Researcher: The target is a HEAT repeat domain-containing protein from Limnospira, perhaps one domain of it. HEAT repeats are paired helices that stack into a scaffold. The binder is a nanobody of 116 residues, and both chains are numbered sequentially along the sequences shown.

Target: MMKDKCIDELIDILETTTDERTRRRAAENLGQIGKGNKTAISALVNLLETTTDKSTRIQAAENLGQIHPELGREWLAHPFTLTKPSDSAVY

Starting binder: EVQLVESGGGQVETGGSLRLSCQASGSLDDLTLVAWFRQRPGKEREFVATILRLTGATTYGSSVKGRFTISRDNAKSTVYLQMNSLKPEDTAVYYCYALQKNSESWGQGTQVTVSS

Where does the binder sit?

Modeller: On a mostly helical face. The target's K38, I41, S42, V45 and E49 line one side, and its E70, L71, E74 and W75 line the other, with loop residues H68, H78 and T81 to P85 at the edges. That mixes greasy patches with acidic side chains and one useful lysine. In the starting template, binder L52 packs on target E49 and W75, binder R45 pairs with target E70, and binder E104 pairs with target K38. All of this, outcomes included, is estimated by computation from predicted interfaces; nothing has been measured.

Researcher: First, L52V in CDR2 with Y97E in CDR3. One trims a greasy side chain, the other trades an aromatic for an acid.

Modeller: This variant is a much poorer predicted binder than the template. L52 packs on the target's E49 and W75, and Y97 hydrogen-bonds to its H68. With both swapped, the model finds no reliable pose, so no new contacts can be read. Valine's smaller size may leave W75 less well covered, but the pair can't be separated.

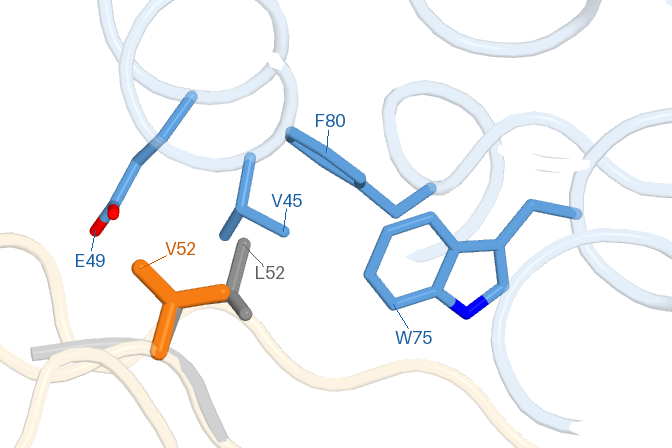
L52V laid onto the earlier design's pose, old side chain gray, new one orange, and target V45, E49, W75 and F80 blue. Each close-up shows one of several predicted models, with close polar atoms joined by dashes; the text counts only contacts that most of the models share.

Researcher: Next, T59A in CDR2 with Y97P in CDR3, on the same template.

Modeller: Strongly deleterious, by prediction. T59 packs on the target's W75 and Y97 bonds to H68; the variant has no trustworthy placement. Neither alanine nor proline has a side-chain hydroxyl, so the bond to H68 could not be remade the same way.

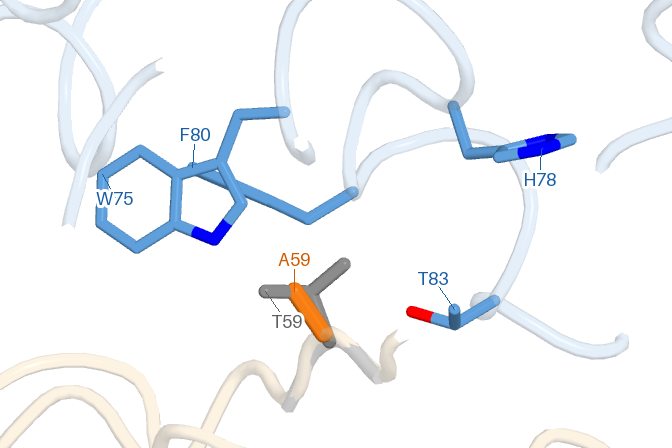
T59A laid onto the earlier design's pose, with target W75, H78, F80 and T83.

Researcher: What about L52H in CDR2 with N102H in CDR3? Two histidines go in.

Modeller: Predicted affinity is far lower. L52 loses its greasy packing on the target's E49 and W75, while N102 only grazes K38 and T39. The complex is no longer placed with confidence. Histidine is more polar than leucine, which may suit the W75 surface less well.

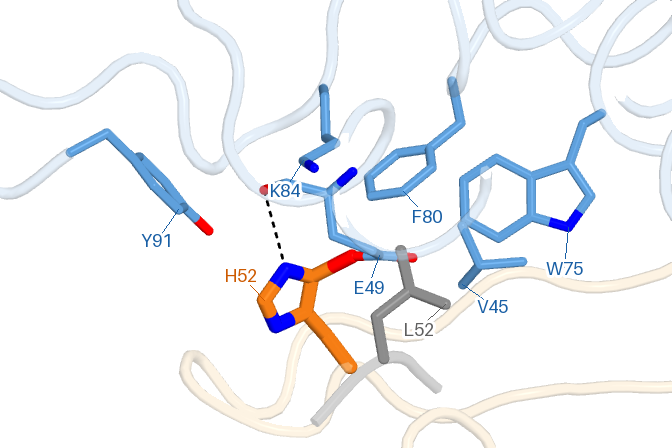
L52H, with target V45, E49, W75, F80, K84 and Y91.

Researcher: Then T32S in CDR1, a small trim, with L52E in CDR2, which brings in a negative charge.

Modeller: Expected to hurt badly. T32 hydrogen-bonds to the target's S42 and packs on S42 and V45; L52 sits against E49 and W75. The modelled interface falls apart. An acid at 52 would face the target's own acid, E49, so repulsion is a plausible reason, though T32S changes too.

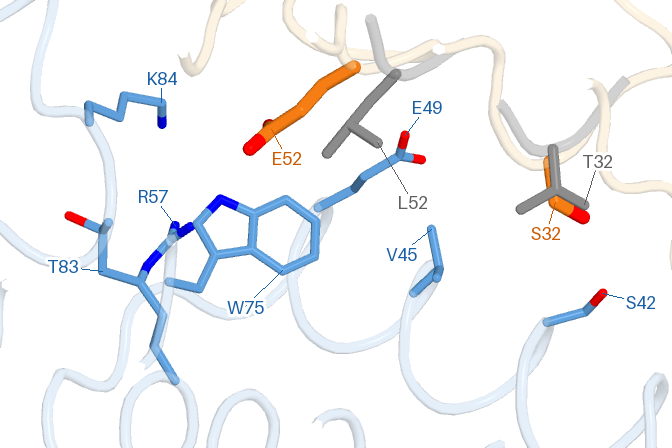
L52E and T32S, with target S42, V45, E49, R57, W75, T83 and K84.

Researcher: Now two larger aromatics: L33F in CDR1 and T59W in CDR2.

Modeller: Another much poorer predicted binder. L33 packs on the target's V45 and L71, and T59 on W75, but the variant gives no dependable pose. Added bulk at two buried-side contacts may be more than the site can take; which swap matters more is unknown.

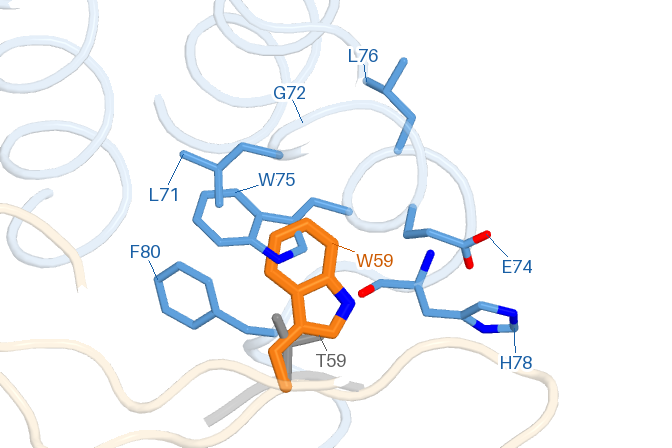
T59W laid onto the earlier design's pose, with target L71, G72, E74, W75, L76, H78 and F80.

Researcher: G56F in CDR2 comes with E104D in CDR3. A bare glycine becomes a large ring, and an acid gets shorter.

Modeller: This one is predicted to be beneficial, and both swaps enter the template. G56 had only brushed the target's E49; F56 packs on P85 and Y91. D104 keeps both the packing and the salt bridge with K38. An aromatic ring suits a proline and a tyrosine, so F56 is the likelier source of the gain, but the two were not tested apart.

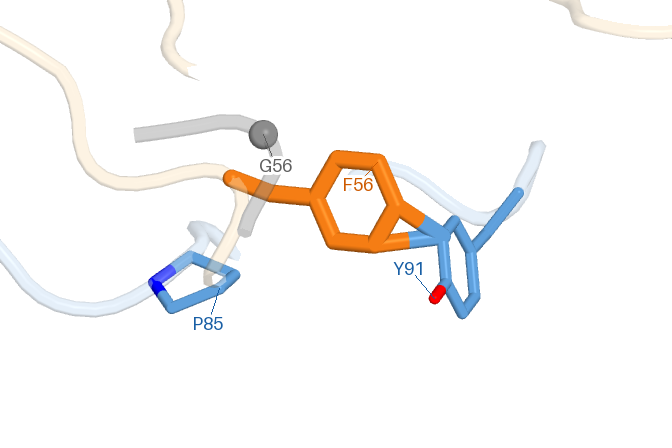
G56F, with target P85 and Y91.

Researcher: On that new template, F56W in CDR2 with Y97Q in CDR3?

Modeller: Predicted affinity drops sharply, so F56 and Y97 stay. F56 had been packing on the target's P85 and Y91, and Y97 bonding to H68; the variant has no pose worth reading. Glutamine can still hydrogen-bond but has no ring, so the tyrosine's aromatic character may matter too.

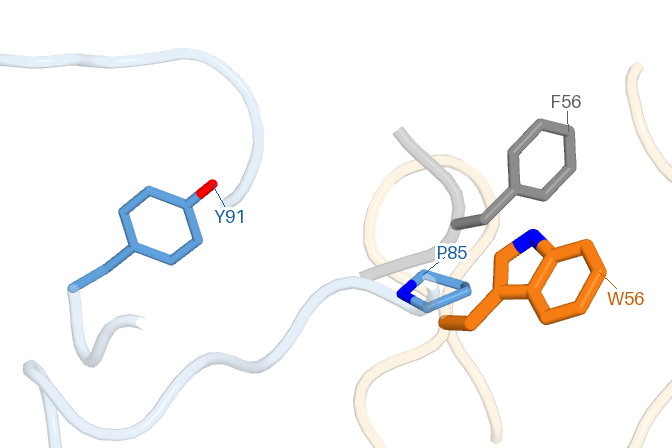
F56W, with target P85 and Y91.

Researcher: T58S in CDR2 is a slight trim. It is joined by Y97R in CDR3, which brings a positive charge.

Modeller: Strongly deleterious again, as modelled. T58 makes only light contact with the target's T81 and T83, and Y97 holds its bond to H68. Neither can be traced in the variant. Arginine is charged and lacks tyrosine's ring, which may suit the spot by H68 poorly, but T58S cannot be ruled out.

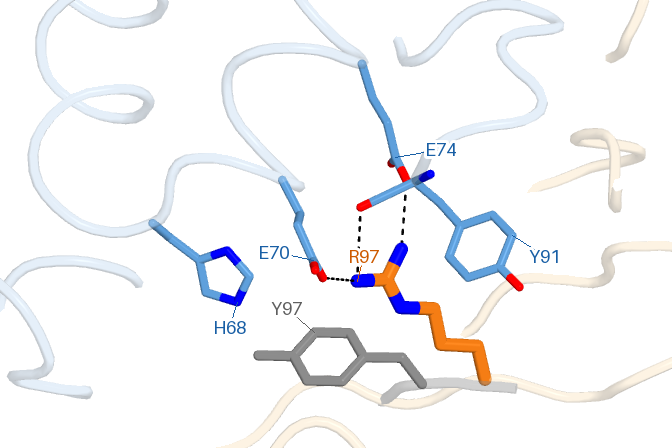
Y97R, with target H68, E70, E74 and Y91.

Researcher: T50V in CDR2 keeps the size and drops the hydroxyl. With it comes L99F in CDR3.

Modeller: A far poorer predicted binder than the template. T50 packs on the target's W75, and L99 on I41 and S42. The variant loses its confident placement. Phenylalanine is bulkier than leucine and may not fit against I41, though the trial doesn't isolate it.

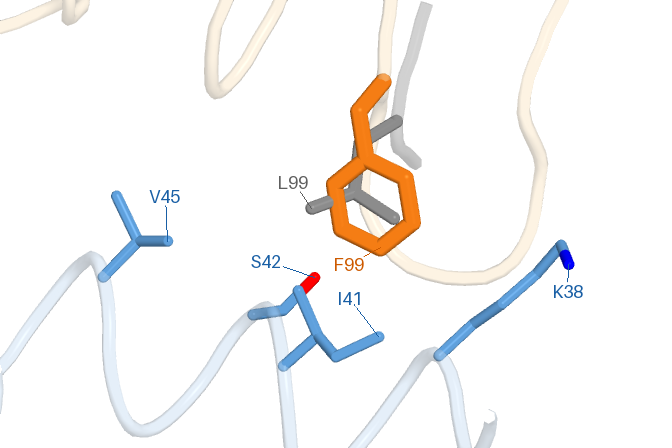
L99F, with target K38, I41, S42 and V45.

Researcher: L52V returns, now with T58L, both in CDR2.

Modeller: It is expected to hurt a great deal here too. In this template L52 packs on the target's E49, and T58 just touches T81 and T83. The modelled pose is lost. Leucine at 58 puts a greasy side chain beside two polar threonines, one possible cause alongside the shortened residue 52.

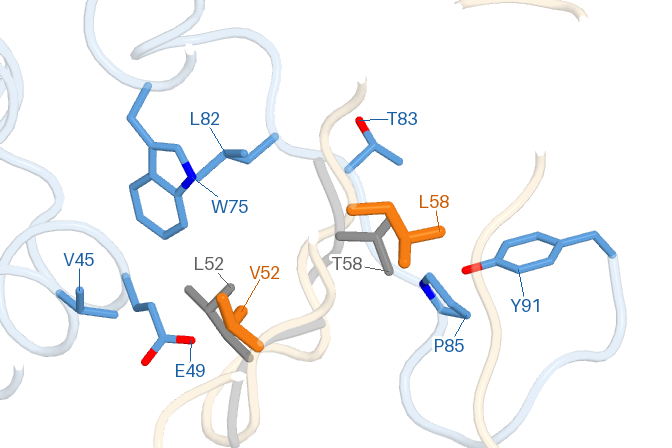
T58L and L52V, with target V45, E49, W75, L82, T83, P85 and Y91.

Researcher: L54A in CDR2 cuts a side chain right back, while N102I in CDR3 makes a polar one greasy.

Modeller: Predicted affinity is much lower. L54 packs on the target's E49 and its backbone hydrogen-bonds there; N102 lies lightly by K38 and T39. No reliable arrangement survives. Alanine leaves little side chain to pack with, which may be part of it.

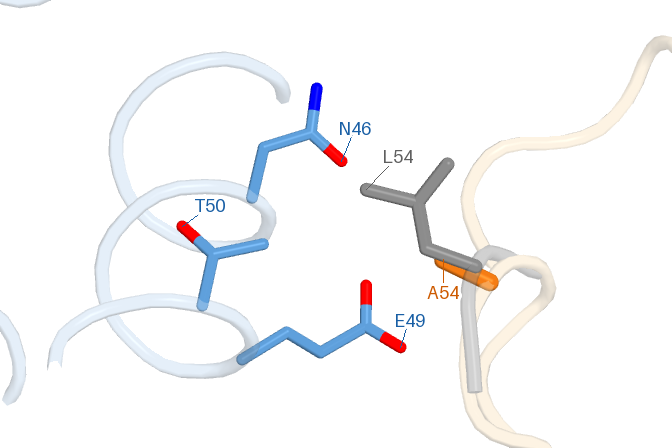
L54A, with target N46, E49 and T50.

Researcher: The opposite direction, then: L54W in CDR2, with S103Q in CDR3.

Modeller: Also predicted to be strongly deleterious. The same L54 contacts with the target's E49 are at stake, and S103 merely skims K38. The model can't settle the complex. Tryptophan may be too large where alanine was perhaps too small, but each came with a partner.

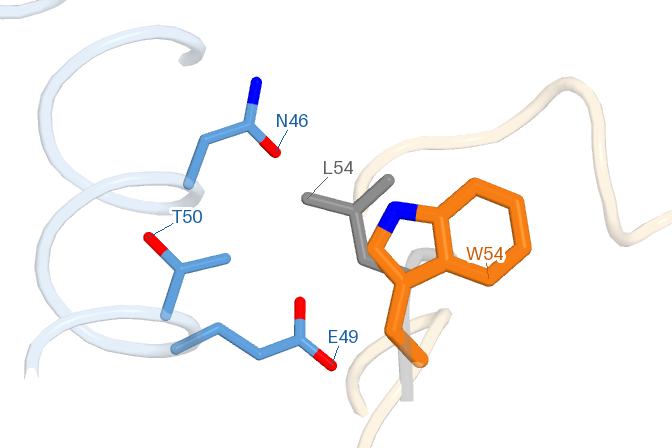
L54W, with target N46, E49 and T50.

Researcher: R53N in CDR2 and K101V in CDR3 each remove a positive charge.

Modeller: The variant is a far poorer predicted binder. R53 barely reaches the target's E49, and K101 bonds to S42 through its backbone, not its side chain. Those contacts don't explain so large a loss, and with no confident pose there is nothing further to read.

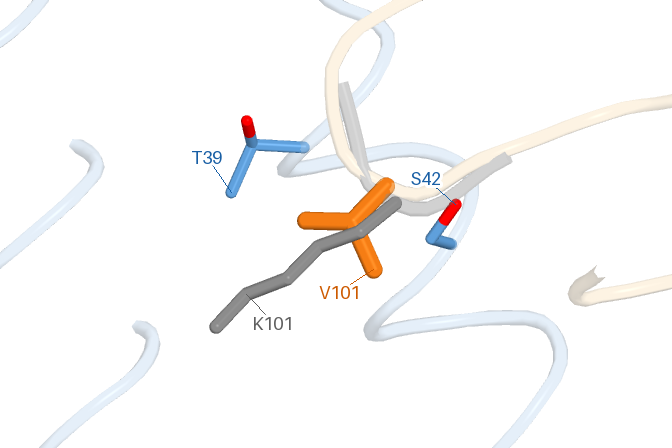
K101V, with target T39 and S42.

Researcher: T59K in CDR2 adds a long, charged side chain. N102S in CDR3 shortens a polar one.

Modeller: Predicted to be beneficial, so both swaps join the template. T59 had packed on the target's W75 alone. K59 packs on E74 and W75, and its side chain hydrogen-bonds to the backbone of H78 and to T81. S102 touches K38 and T39 as lightly as N102 did. Nearby, L52 now reaches L82 and A57 packs on K84, while K101 gives up its backbone bond to S42. Lysine's length and charge seem to suit this acidic, polar edge, though the swaps were made together.

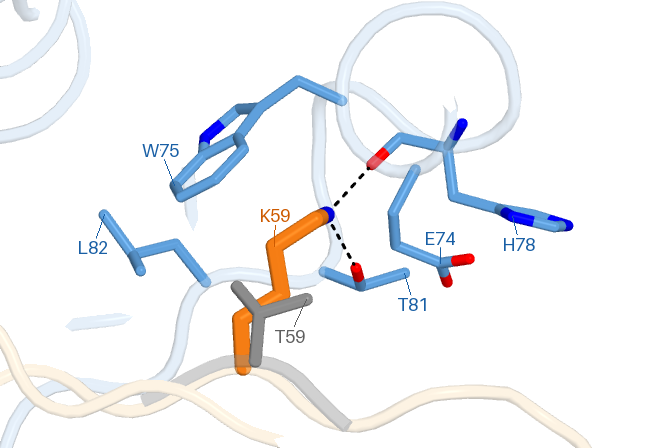
T59K, with target E74, W75, H78, T81 and L82.

Researcher: Q100N and K101D are neighbours in CDR3. Does the updated template gain from them?

Modeller: No, it is a poorer predicted binder, though the pose holds and the loss is smaller than a collapse. Q100's backbone bond to the target's S42 disappears, leaving N100 just touching K38 and S42. D101 keeps the backbone bonds to T39 and adds one to S42 from its side chain. The new bond apparently doesn't make up for the change.

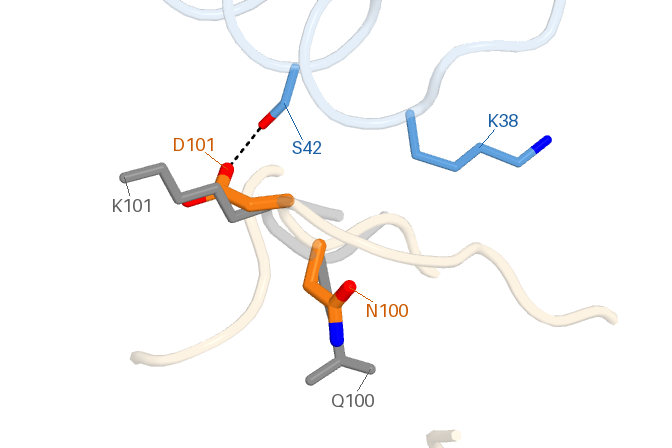
K101D and Q100N, with target K38 and S42.

Researcher: L52I in CDR2 keeps the size and greasiness but moves the branch. S102M in CDR3 comes along.

Modeller: Predicted affinity falls steeply. L52 packs on the target's E49, W75 and L82, and S102 hardly touches K38 and T39. The variant has no firm placement. Isoleucine is as greasy as leucine, so side-chain shape may count at 52, unless the methionine is to blame.

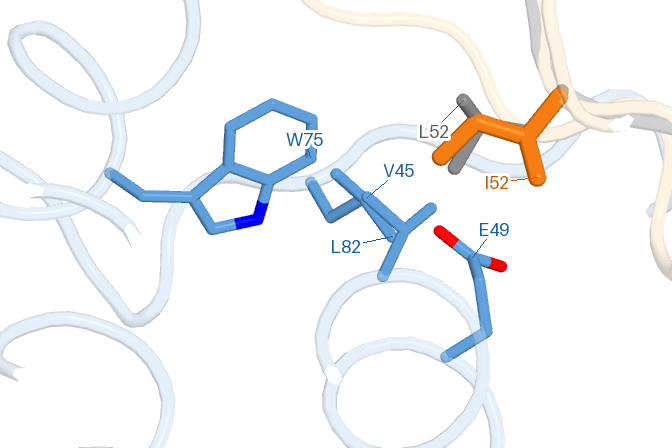
L52I, with target V45, E49, W75 and L82.

Researcher: And L33F in CDR1, this time with T55W in CDR2?

Modeller: Expected to hurt severely. L33 packs on the target's L71; T55 packs on E49 and hydrogen-bonds to it through both backbone and side chain. The pose can't be trusted once both change. Tryptophan is far bulkier and has no hydroxyl, a likely handicap beside E49.

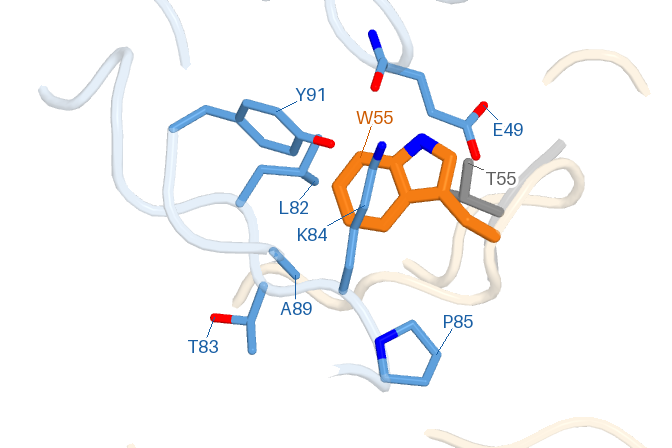
T55W laid onto the earlier design's pose, with target E49, L82, T83, K84, P85, A89 and Y91.

Researcher: So which design ends up best?

Modeller: The template carrying G56F, E104D, T59K and N102S. Its predicted affinity is much higher than the starting binder's.

Final binder: EVQLVESGGGQVETGGSLRLSCQASGSLDDLTLVAWFRQRPGKEREFVATILRLTFATKYGSSVKGRFTISRDNAKSTVYLQMNSLKPEDTAVYYCYALQKSSDSWGQGTQVTVSS

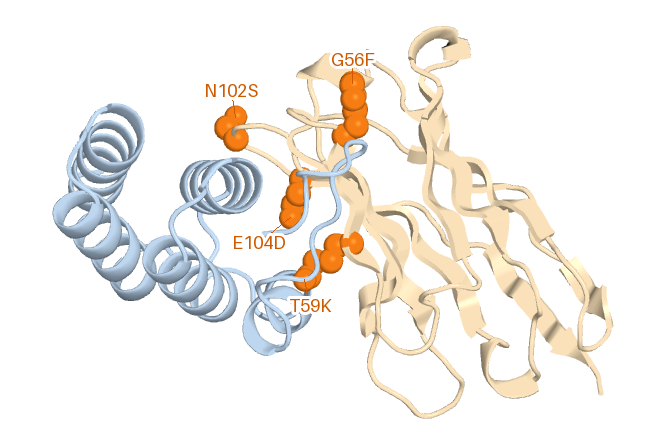
The whole final complex, target pale blue and binder pale orange, with the side chains that differ from the start as orange spheres.

Researcher: What does this target want from a binder?

Modeller: The predictions favor a greasy CDR2 core with polar contacts around it. At 52, leucine covers the target's E49, W75 and L82; valine, isoleucine, histidine and glutamate all fare much worse, always alongside another swap. Leucine is also favored at 54, where alanine and tryptophan both fail in pairs, and at 33 and 99, where the phenylalanine variants do. Position 56 favors phenylalanine, against the target's P85 and Y91. Position 59 favors lysine, which reaches E74, W75, H78 and T81; alanine and tryptophan there come out badly, again in pairs.

Keep a small hydroxyl residue at 55 for E49, and tyrosine at 97 for H68, since glutamate, proline, glutamine and arginine all coincide with large losses. Position 104 wants an acid for the target's K38, and aspartate serves. R45 keeps its salt bridge with E70 throughout the templates and was never varied. Avoid extra bulk at 33, 54, 55 and 99, and avoid an acid at 52, next to E49. Because every trial paired two swaps, these are leanings for single positions, not proofs.